The surface this binder covers is formed mostly by helices and the loops beside them, with exposed hydrophobic side chains lying among polar and charged ones. It belongs to a heme-binding protein from Cytophagales, and the sequence used may be just one domain of it. The structures and binding outcomes described here all come from computation, not measurement.

Target sequence: MTLSNPFLLINALICVTTLAQAQVRTTYQLTQESCKKIAAASIKYAVDNAAPGGSVAIVDAGGHLLYLERMDGTFAQAAEVSYQKARSAALFKKETKGFEDNINGGRFALTTVGPVMLQGGFPILYKGEVIGAIGVSGAKTADQDTEIAKAGASTKLD

The starting design is an 82-residue minibinder: DEEVLVFPAPPPPDELYPQPFRFRGREYIAVPIKRDGEPKVAAFRRGDPDNARVYPADAEDRRLAALFRDANDDPLLLVFEF

Predicted structure:
Amino acid sequence: MTLSNPFLLINALICVTTLAQAQVRTTYQLTQESCKKIAAASIKYAVDNAAPGGSVAIVDAGGHLLYLERMDGTFAQAAEVSYQKARSAALFKKETKGFEDNINGGRFALTTVGPVMLQGGFPILYKGEVIGAIGVSGAKTADQDTEIAKAGASTKLD
Amino acid sequence: DEEVLVFPAPPPPDELYPQPFRFRGREYIAVPIKRDGEPKVAAFRRGDPDNARVYPADAEDRRLAALFRDANDDPLLLVFEF
């Protein structure tokens, strides 16, 4: 009997479409090498744009610290603030500038959700997936913190 | 004359954290903000952010200051050092 029966082919396709629902999935993760490359790009940008300082923190997709570098002369609290900005960007999978803009605009309830809502955090993407985030504090302005974070986050990962 | 509350030395003025405080037995949150390029401070009762008041703020000599007033119009000078 040949496979000229379209009913047989339809049943085979239906069986394939009902096969697997994975209970787990593979994800991409940042390496220390990638973190160092991202941080170096941010620090180069900060130096090239005359930032008086900067602290760069990089977290994984769960918001846990992977790498932190505070430039000499940067106020000490910038280390903690940069980490907290990175954590917020990872947890919400978005740039933190929008949160600060909304708070400035009157949405003060955002200050009560727990994570830090200051600009300077930016998600790190790979193949459309947020695999971590970068946070920056201690530049000249909060806008410059954001620019430094974007410079690092734009690093091409291979 | 008026009570003063000084918050710890935070980052530069446009990078200030919300600060919890107590005054006259009540809990509040003070939020430094910037509107139209001008520094301001919003303050509200903890758990009641929709009823915030926005106060003018003066920035000078590495300080941001705003005169908070509670429901009884009792004043508290809030000072953010940076």
């Amino acid at each position: 009997m040949t496979l000229s029966n379209p009913f047989l082919l339809i049943n085979a396709l239906i069986c394939v479409t009902t096969l697997a629902q994975a209970q787990v999935r593979t994800t991409y993760q940042l390496t220390q090498e990638s973190c160092k490359k991202i941080a170096a790009a941010s620090i180069k940008y900060a130096v090239d744009n005359a930032a008086p300082g900067g602290s760069v923190a990089i977290v994984d997709a769960g918001g846990h610290l992977l790498y932190l570098e505070r430039m000499d002369g940067t106020f000490a609290q910038a280390a903690e603030v940069s980490y907290q900005k990175a954590r917020s960007a990872a947890l919400f999978k978005k740039e933190t500038k929008g949160f600060e803009d909304n708070i400035n605009g009157g949405r003060f309830a955002l200050t009560t959700v727990g994570p830090v809502m200051l600009q300077g955090g930016f998600p790190i993407l790979y193949k459309g997936e947020v695999i971590g985030a970068i946070g920056v504090s201690g530049a000249k302005t909060a806008d410059q913190d954001t620019e430094i974070a974007k410079a690092g986050a734009s690093t091409k990962l291979d | 004359d008026e009570e003063v509350l000084v918050f710890p030395a935070p980052p530069p003025p446009d990078e200030l954290y919300p600060q919890p405080f107590r005054f006259r037995g009540r809990e509040y949150i003070a939020v430094p903000i910037k509107r139209d390029g001008e520094p301001k401070v919003a303050a509200f009762r903890r758990g009641d952010p929709d009823n915030a008041r926005v106060y003018p703020a003066d920035a000078e000599d590495r300080r941001l200051a705003a005169l908070f007033r509670d429901a009884n119009d009792d004043p508290l000078l809030l000072v953010f050092e940076f």

In the starting model, a binder loop running from P11 to P18 reaches target F75, V81, K85, T111, L118, S137 and A142. The binder's strands and another loop lie against target N104, F108, A109 and T111. Each mutant is made from the current lead, meaning the best design so far, and is compared with it.

The first mutant combines E to Q at position 15 with V to A at position 54, and is predicted to be damaging. In the lead, binder E15 forms a salt bridge with target K85 and a hydrogen bond with S137, though it also sits near the like-charged D145. Binder V54 packs against target F108. The mutant has no reliable docked model, and the effects of removing a charge and trimming a hydrophobic side chain can't be separated.

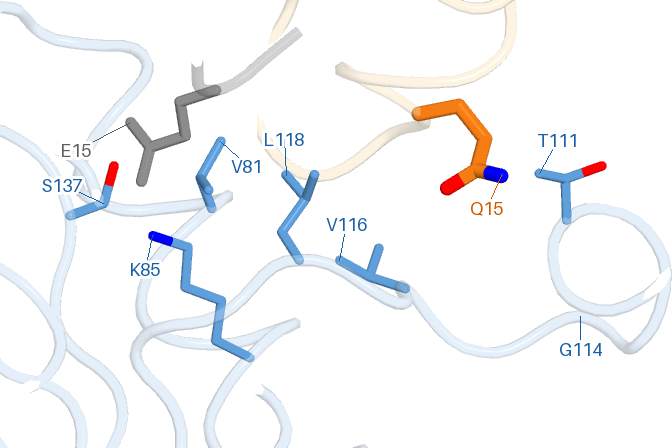
E to Q at position 15 near target K85, L118 and S137, with the old side chain gray, the new one orange and target residues blue. Only one of the repeated predictions is pictured each time, with dashes for its possible hydrogen bonds; only those that persist from model to model count as bonds in the text.

R to E at position 45 is predicted to be damaging. Binder R45 is on a strand and makes no consistent contact with the target, yet the mutant can't be placed with confidence. The contacts don't explain this, although a charge reversal could affect the binder's own fold.

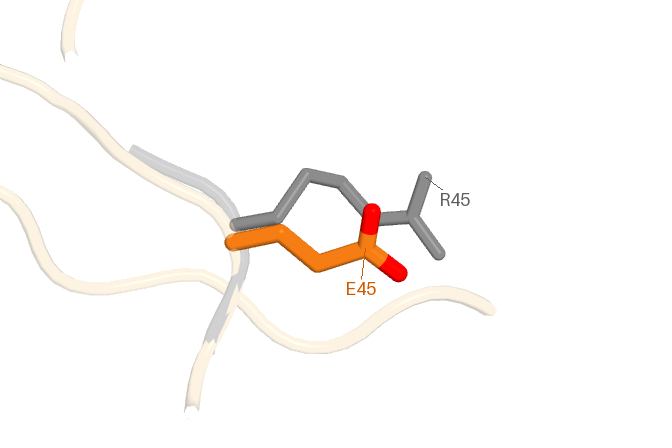
R to E at position 45, with no target residue close enough to draw.

Y to F at position 17, together with V to A at position 31, gives a damaging prediction. Binder Y17 rests on target V81 and L118, and binder V31 on target T111. One loses a hydroxyl and the other two methyl groups, and the binding pose becomes uncertain. Thinner packing is a plausible cause, but neither change is tested alone.

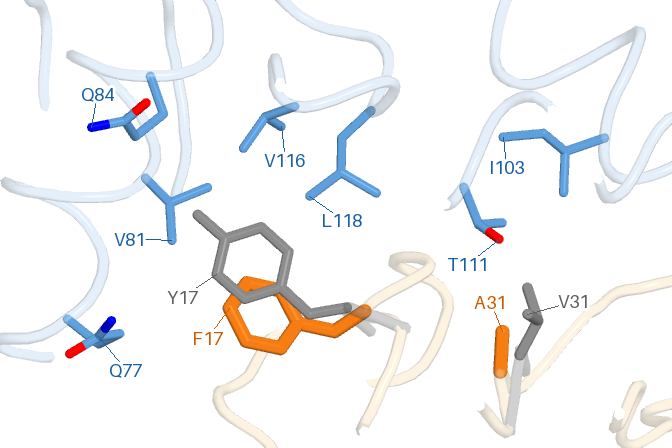
Y to F at position 17 and V to A at position 31, with target V81, T111 and L118.

For K to Q at position 34, the predicted effect is damaging. Binder K34 hydrogen bonds to target N104 through its backbone, which glutamine could do equally well. That contact therefore doesn't account for the loss of a dependable pose, though the missing positive charge may matter.

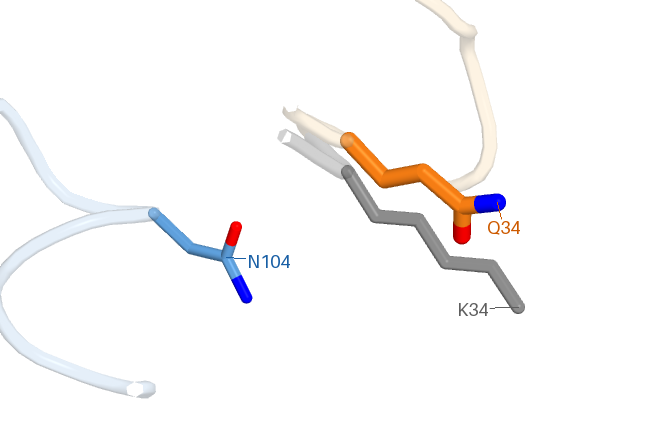
K to Q at position 34 beside target N104.

F to T at position 44 is predicted to be damaging. Binder F44 projects from a strand onto target F108, ring against ring. Threonine is much shorter and partly polar, so it probably leaves that ring poorly covered, and no convincing complex emerges.

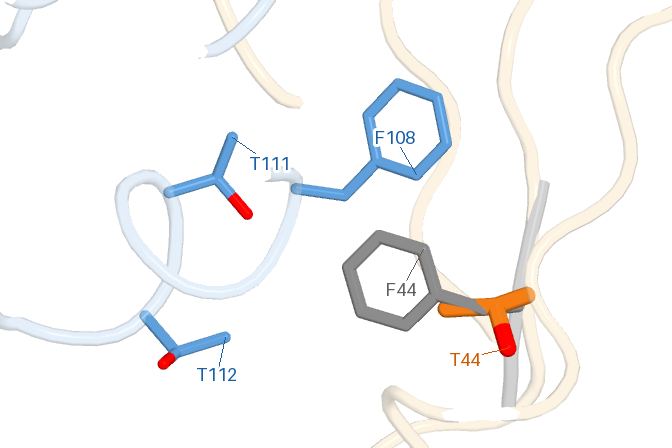
F to T at position 44, with target F108, T111 and T112.

Next come E to D at position 15 and A to T at position 42, a pair predicted to be damaging. Aspartate keeps the charge but has less reach toward target K85 and S137. Threonine adds a branch and a hydroxyl where binder A42 fits against target F108. Either could be why the docking becomes unreliable.

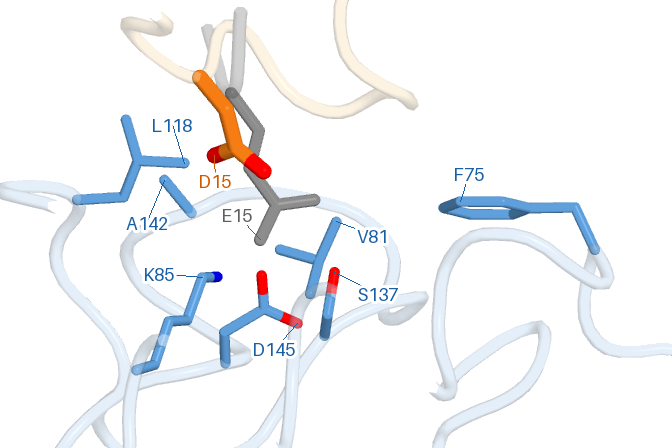
E to D at position 15 among target K85, S137 and D145.

The mutant with Y to P at position 17 and A to L at position 42 comes out as damaging in the prediction, with no trustworthy pose. Proline removes the ring lying on target V81 and L118 and constrains the loop's backbone. Leucine suits target F108 chemically but may need more room than alanine leaves. The blame could fall on either or both.

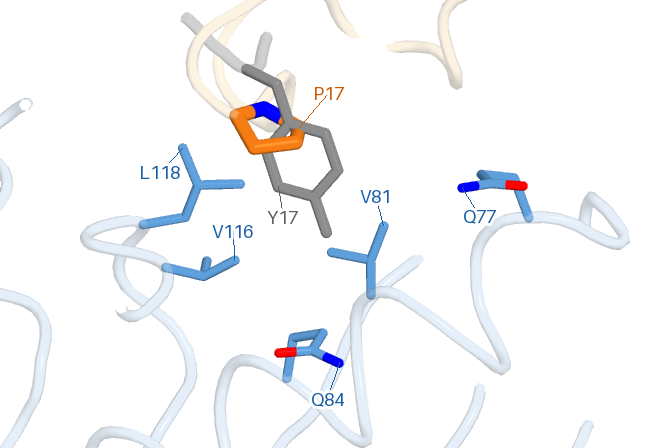
Y to P at position 17 near target V81 and L118.

Changing V to Y at position 54 is predicted to be damaging. Binder V54 is one of several side chains gathered around target F108, and with tyrosine there the pose is unresolved. An extra aromatic ring can look attractive, but this spot probably favors something compact, and valine is also well suited to a strand.

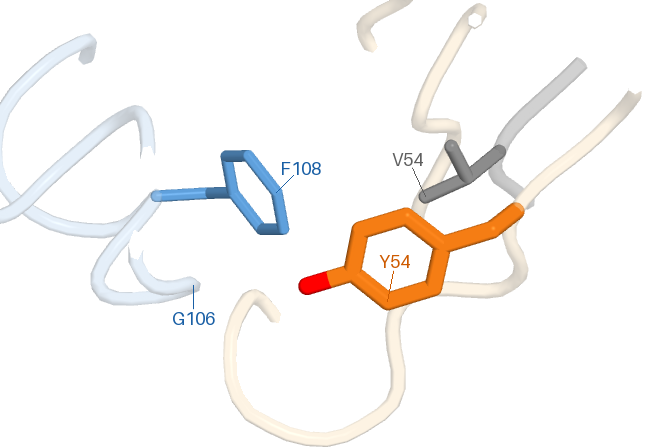
V to Y at position 54, with target G106 and F108.

F to Y at position 44 is likewise expected to be damaging. The ring that meets target F108 is kept and only a hydroxyl is added, yet the model no longer settles on a complex. Burying a hydroxyl without a partner is costly, so along with the threonine result this suggests a preference for a fully nonpolar side chain.

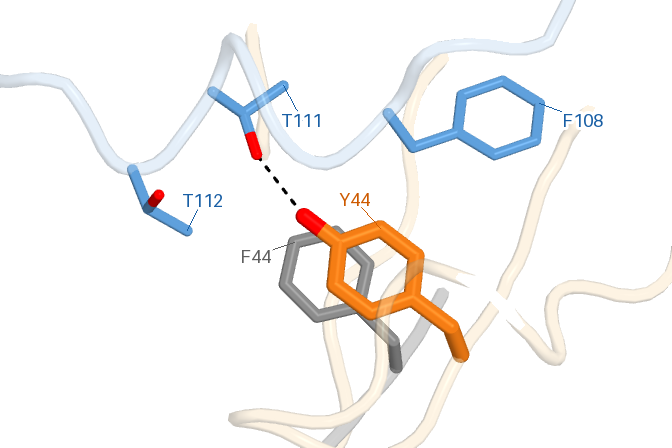
F to Y at position 44 beside target F108, T111 and T112.

Pairing E to V at position 15 with F to Y at position 44 is predicted to be damaging. Valine can't reproduce the polar bonds to target K85 and S137, and no clear pose is found. Since the tyrosine is already unfavorable alone, this says little about position 15.

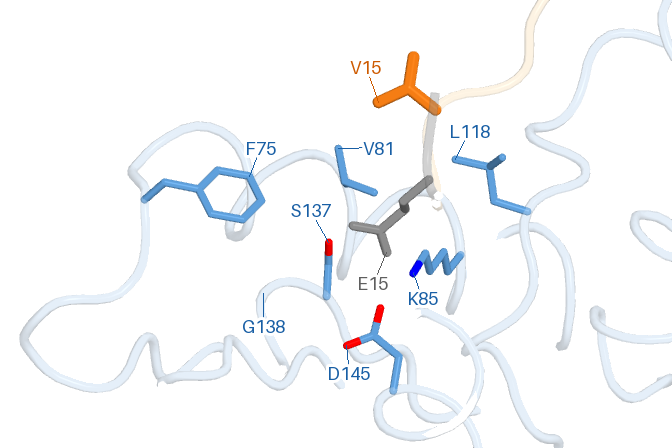
E to V at position 15, with target K85, L118, S137 and D145.

With R to Q at position 35 and A to V at position 42, the prediction is damaging. Binder R35 hydrogen bonds to the backbone of target N104, which the shorter glutamine may not reach. Valine again adds bulk next to target F108. The docking is uncertain, as with the other larger residues at position 42, but each of those comes with a second change.

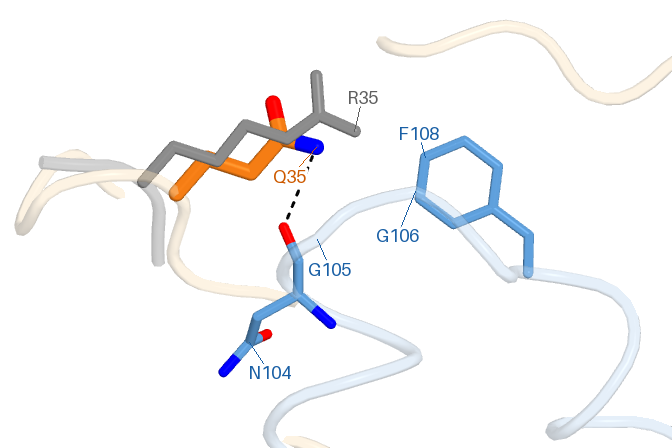
R to Q at position 35 near target N104, G105 and G106.

L to A at position 16 is predicted to be advantageous. Binder L16 only grazes target L118, whereas A16 packs against target E100 and I103 and makes a backbone hydrogen bond to E100. Elsewhere in the loop, binder P12 gains contact with target T141, and binder E15 gives up its hydrogen bond to target S137. The likely explanation is that the smaller side chain lets the loop settle against the helix carrying E100 and I103. This mutant becomes the current lead.

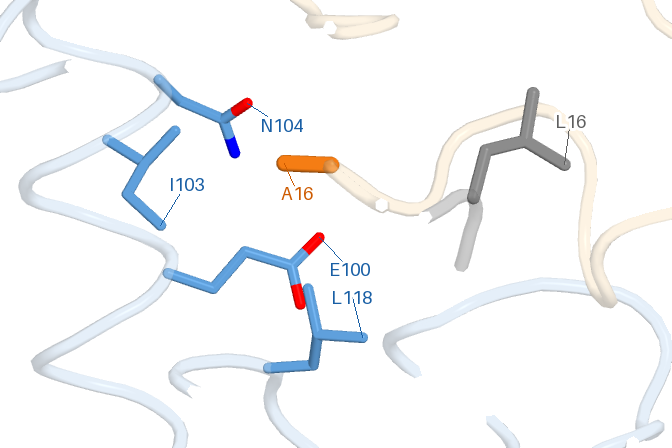
L to A at position 16, with target E100, I103, N104 and L118.

On that background, F to N at position 44 is predicted to be severely damaging. A small polar amide replaces the ring that meets target F108, and the well-defined pose is lost. Like threonine and tyrosine, asparagine brings polarity to a spot that appears to need a purely hydrophobic partner.

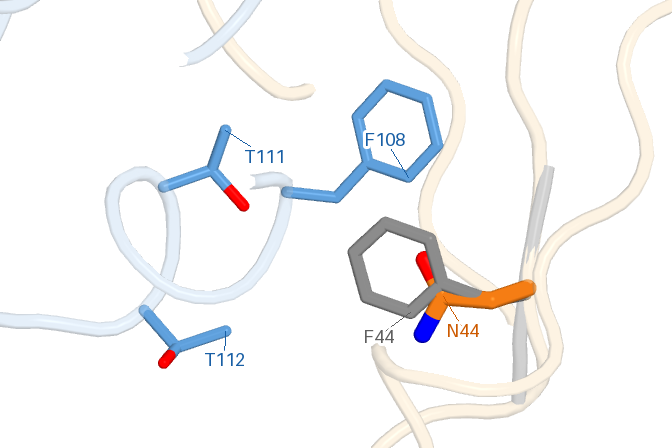
F to N at position 44 next to target F108, T111 and T112.

P to G at position 12 plus A to T at position 42 gives a strongly damaging prediction, without a credible docked model. In the current lead, binder P12 lies on target T141 and A142. Glycine removes that packing surface and should loosen the loop, while threonine may crowd target F108. Their separate contributions are unknown.

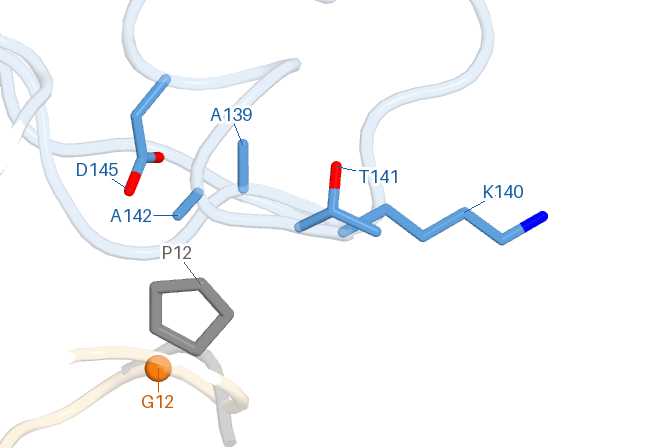
P to G at position 12 near target K140, T141 and A142.

The combination of P to R at position 13 and N to D at position 72 is predicted to be advantageous. Binder P13 only brushes target K140, R13 has no persistent target contact, and position 72 has none before or after. The contacts leave this gain unexplained, and neither change can be credited alone. Both are carried into the new lead.

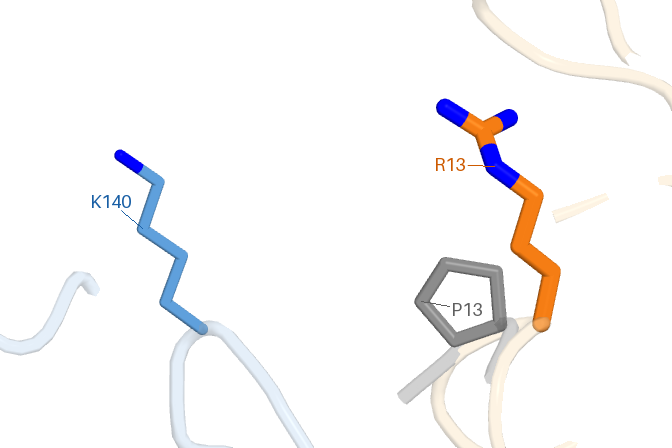
P to R at position 13 beside target K140.

Making E to Q at position 15 and K to R at position 34 is also predicted to be advantageous, and both join the lead. Beforehand, binder E15 has its salt bridge to target K85 and packs on L118, but lies close to the acidic E100 and D145. Q15 hydrogen bonds to target K85, E100 and the backbone of Q119, and packs against E100, L118 and A142. Binder R34 retains the backbone bond to target N104, while binder D14 loses its packing on target T141 and its bond to the backbone of A142.

A neutral amide can both donate and accept hydrogen bonds, so it plausibly suits this mix of charges better than a carboxylate does, although the arginine may contribute too. The same glutamine is present in the first mutant, where it comes with alanine at position 54 and a leucine still at 16. Its value may well depend on that context.

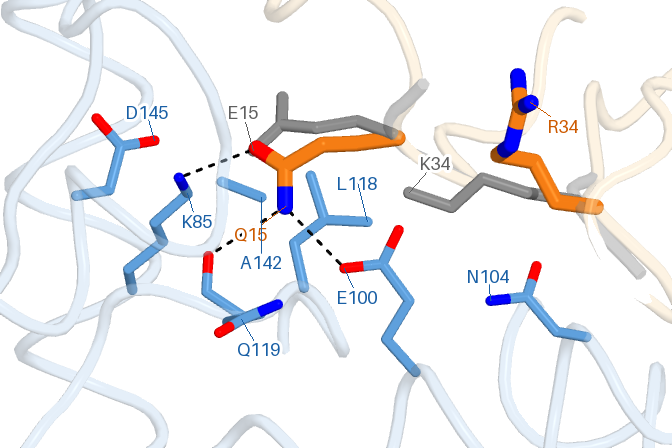
E to Q at position 15 and K to R at position 34, with target K85, E100, N104, Q119 and D145.

Q to Y at position 15 with A to W at position 16 is predicted to be highly damaging. Tyrosine is unlikely to reproduce the amide's bonds to target K85, E100 and Q119, and tryptophan is far larger than the alanine tucked against target E100 and I103. No reliable pose remains, probably because the loop can't seat the added bulk, though the changes aren't tested separately.

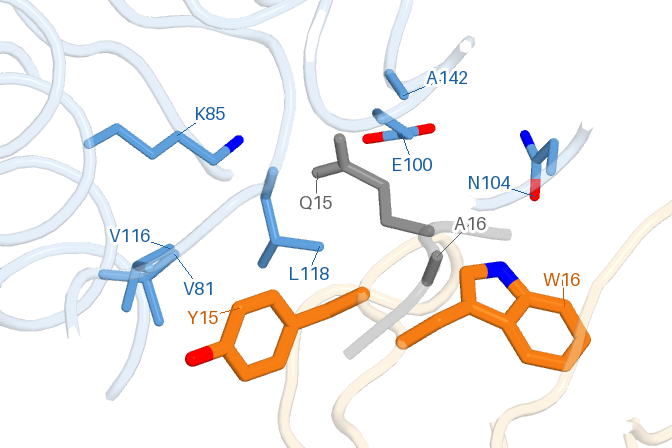
Q to Y at position 15 and A to W at position 16 among target K85, E100 and L118.

The best design overall carries R13, Q15, A16, R34 and D72. It is predicted to be far better than the start, and its interface is modelled with confidence.

Final sequence: DEEVLVFPAPPPRDQAYPQPFRFRGREYIAVPIRRDGEPKVAAFRRGDPDNARVYPADAEDRRLAALFRDADDDPLLLVFEF

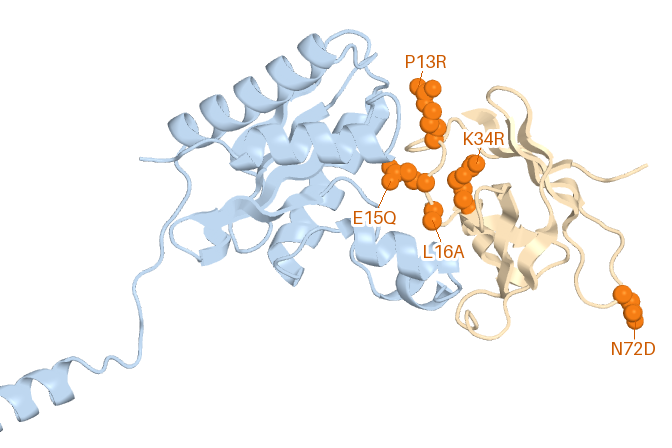
The whole final complex, with the target pale blue, the binder pale orange and side chains that differ from the start as orange spheres.

For this target, the predictions favor a close, nonpolar enclosure of F108, supplied by binder I33, A42, F44, P49, A52 and V54. Phenylalanine is preferred at 44, where it also reaches target T112, and compact valine at 54. Alanine is the safest choice at 42, though that evidence comes only from paired changes. Alongside, binder P18 and V31 cover target T111, while the backbone of binder R34 and the side chain of R35 hold target N104. Keeping positive charge at 34 is consistent with the results.

In the binder's loop, the models favor a neutral donor and acceptor at 15, between target K85 and E100, and a small residue at 16, against target E100 and I103. Binder P12 and Y17 supply hydrophobic packing on target L118, with P12 now also on V81. The things to avoid are polar groups at 44, extra bulk around target F108, large aromatics at 15 and 16 together, and probably an acid next to target E100 and D145. Positions without steady contacts also deserve care, since changes there shift the predicted outcome in both directions.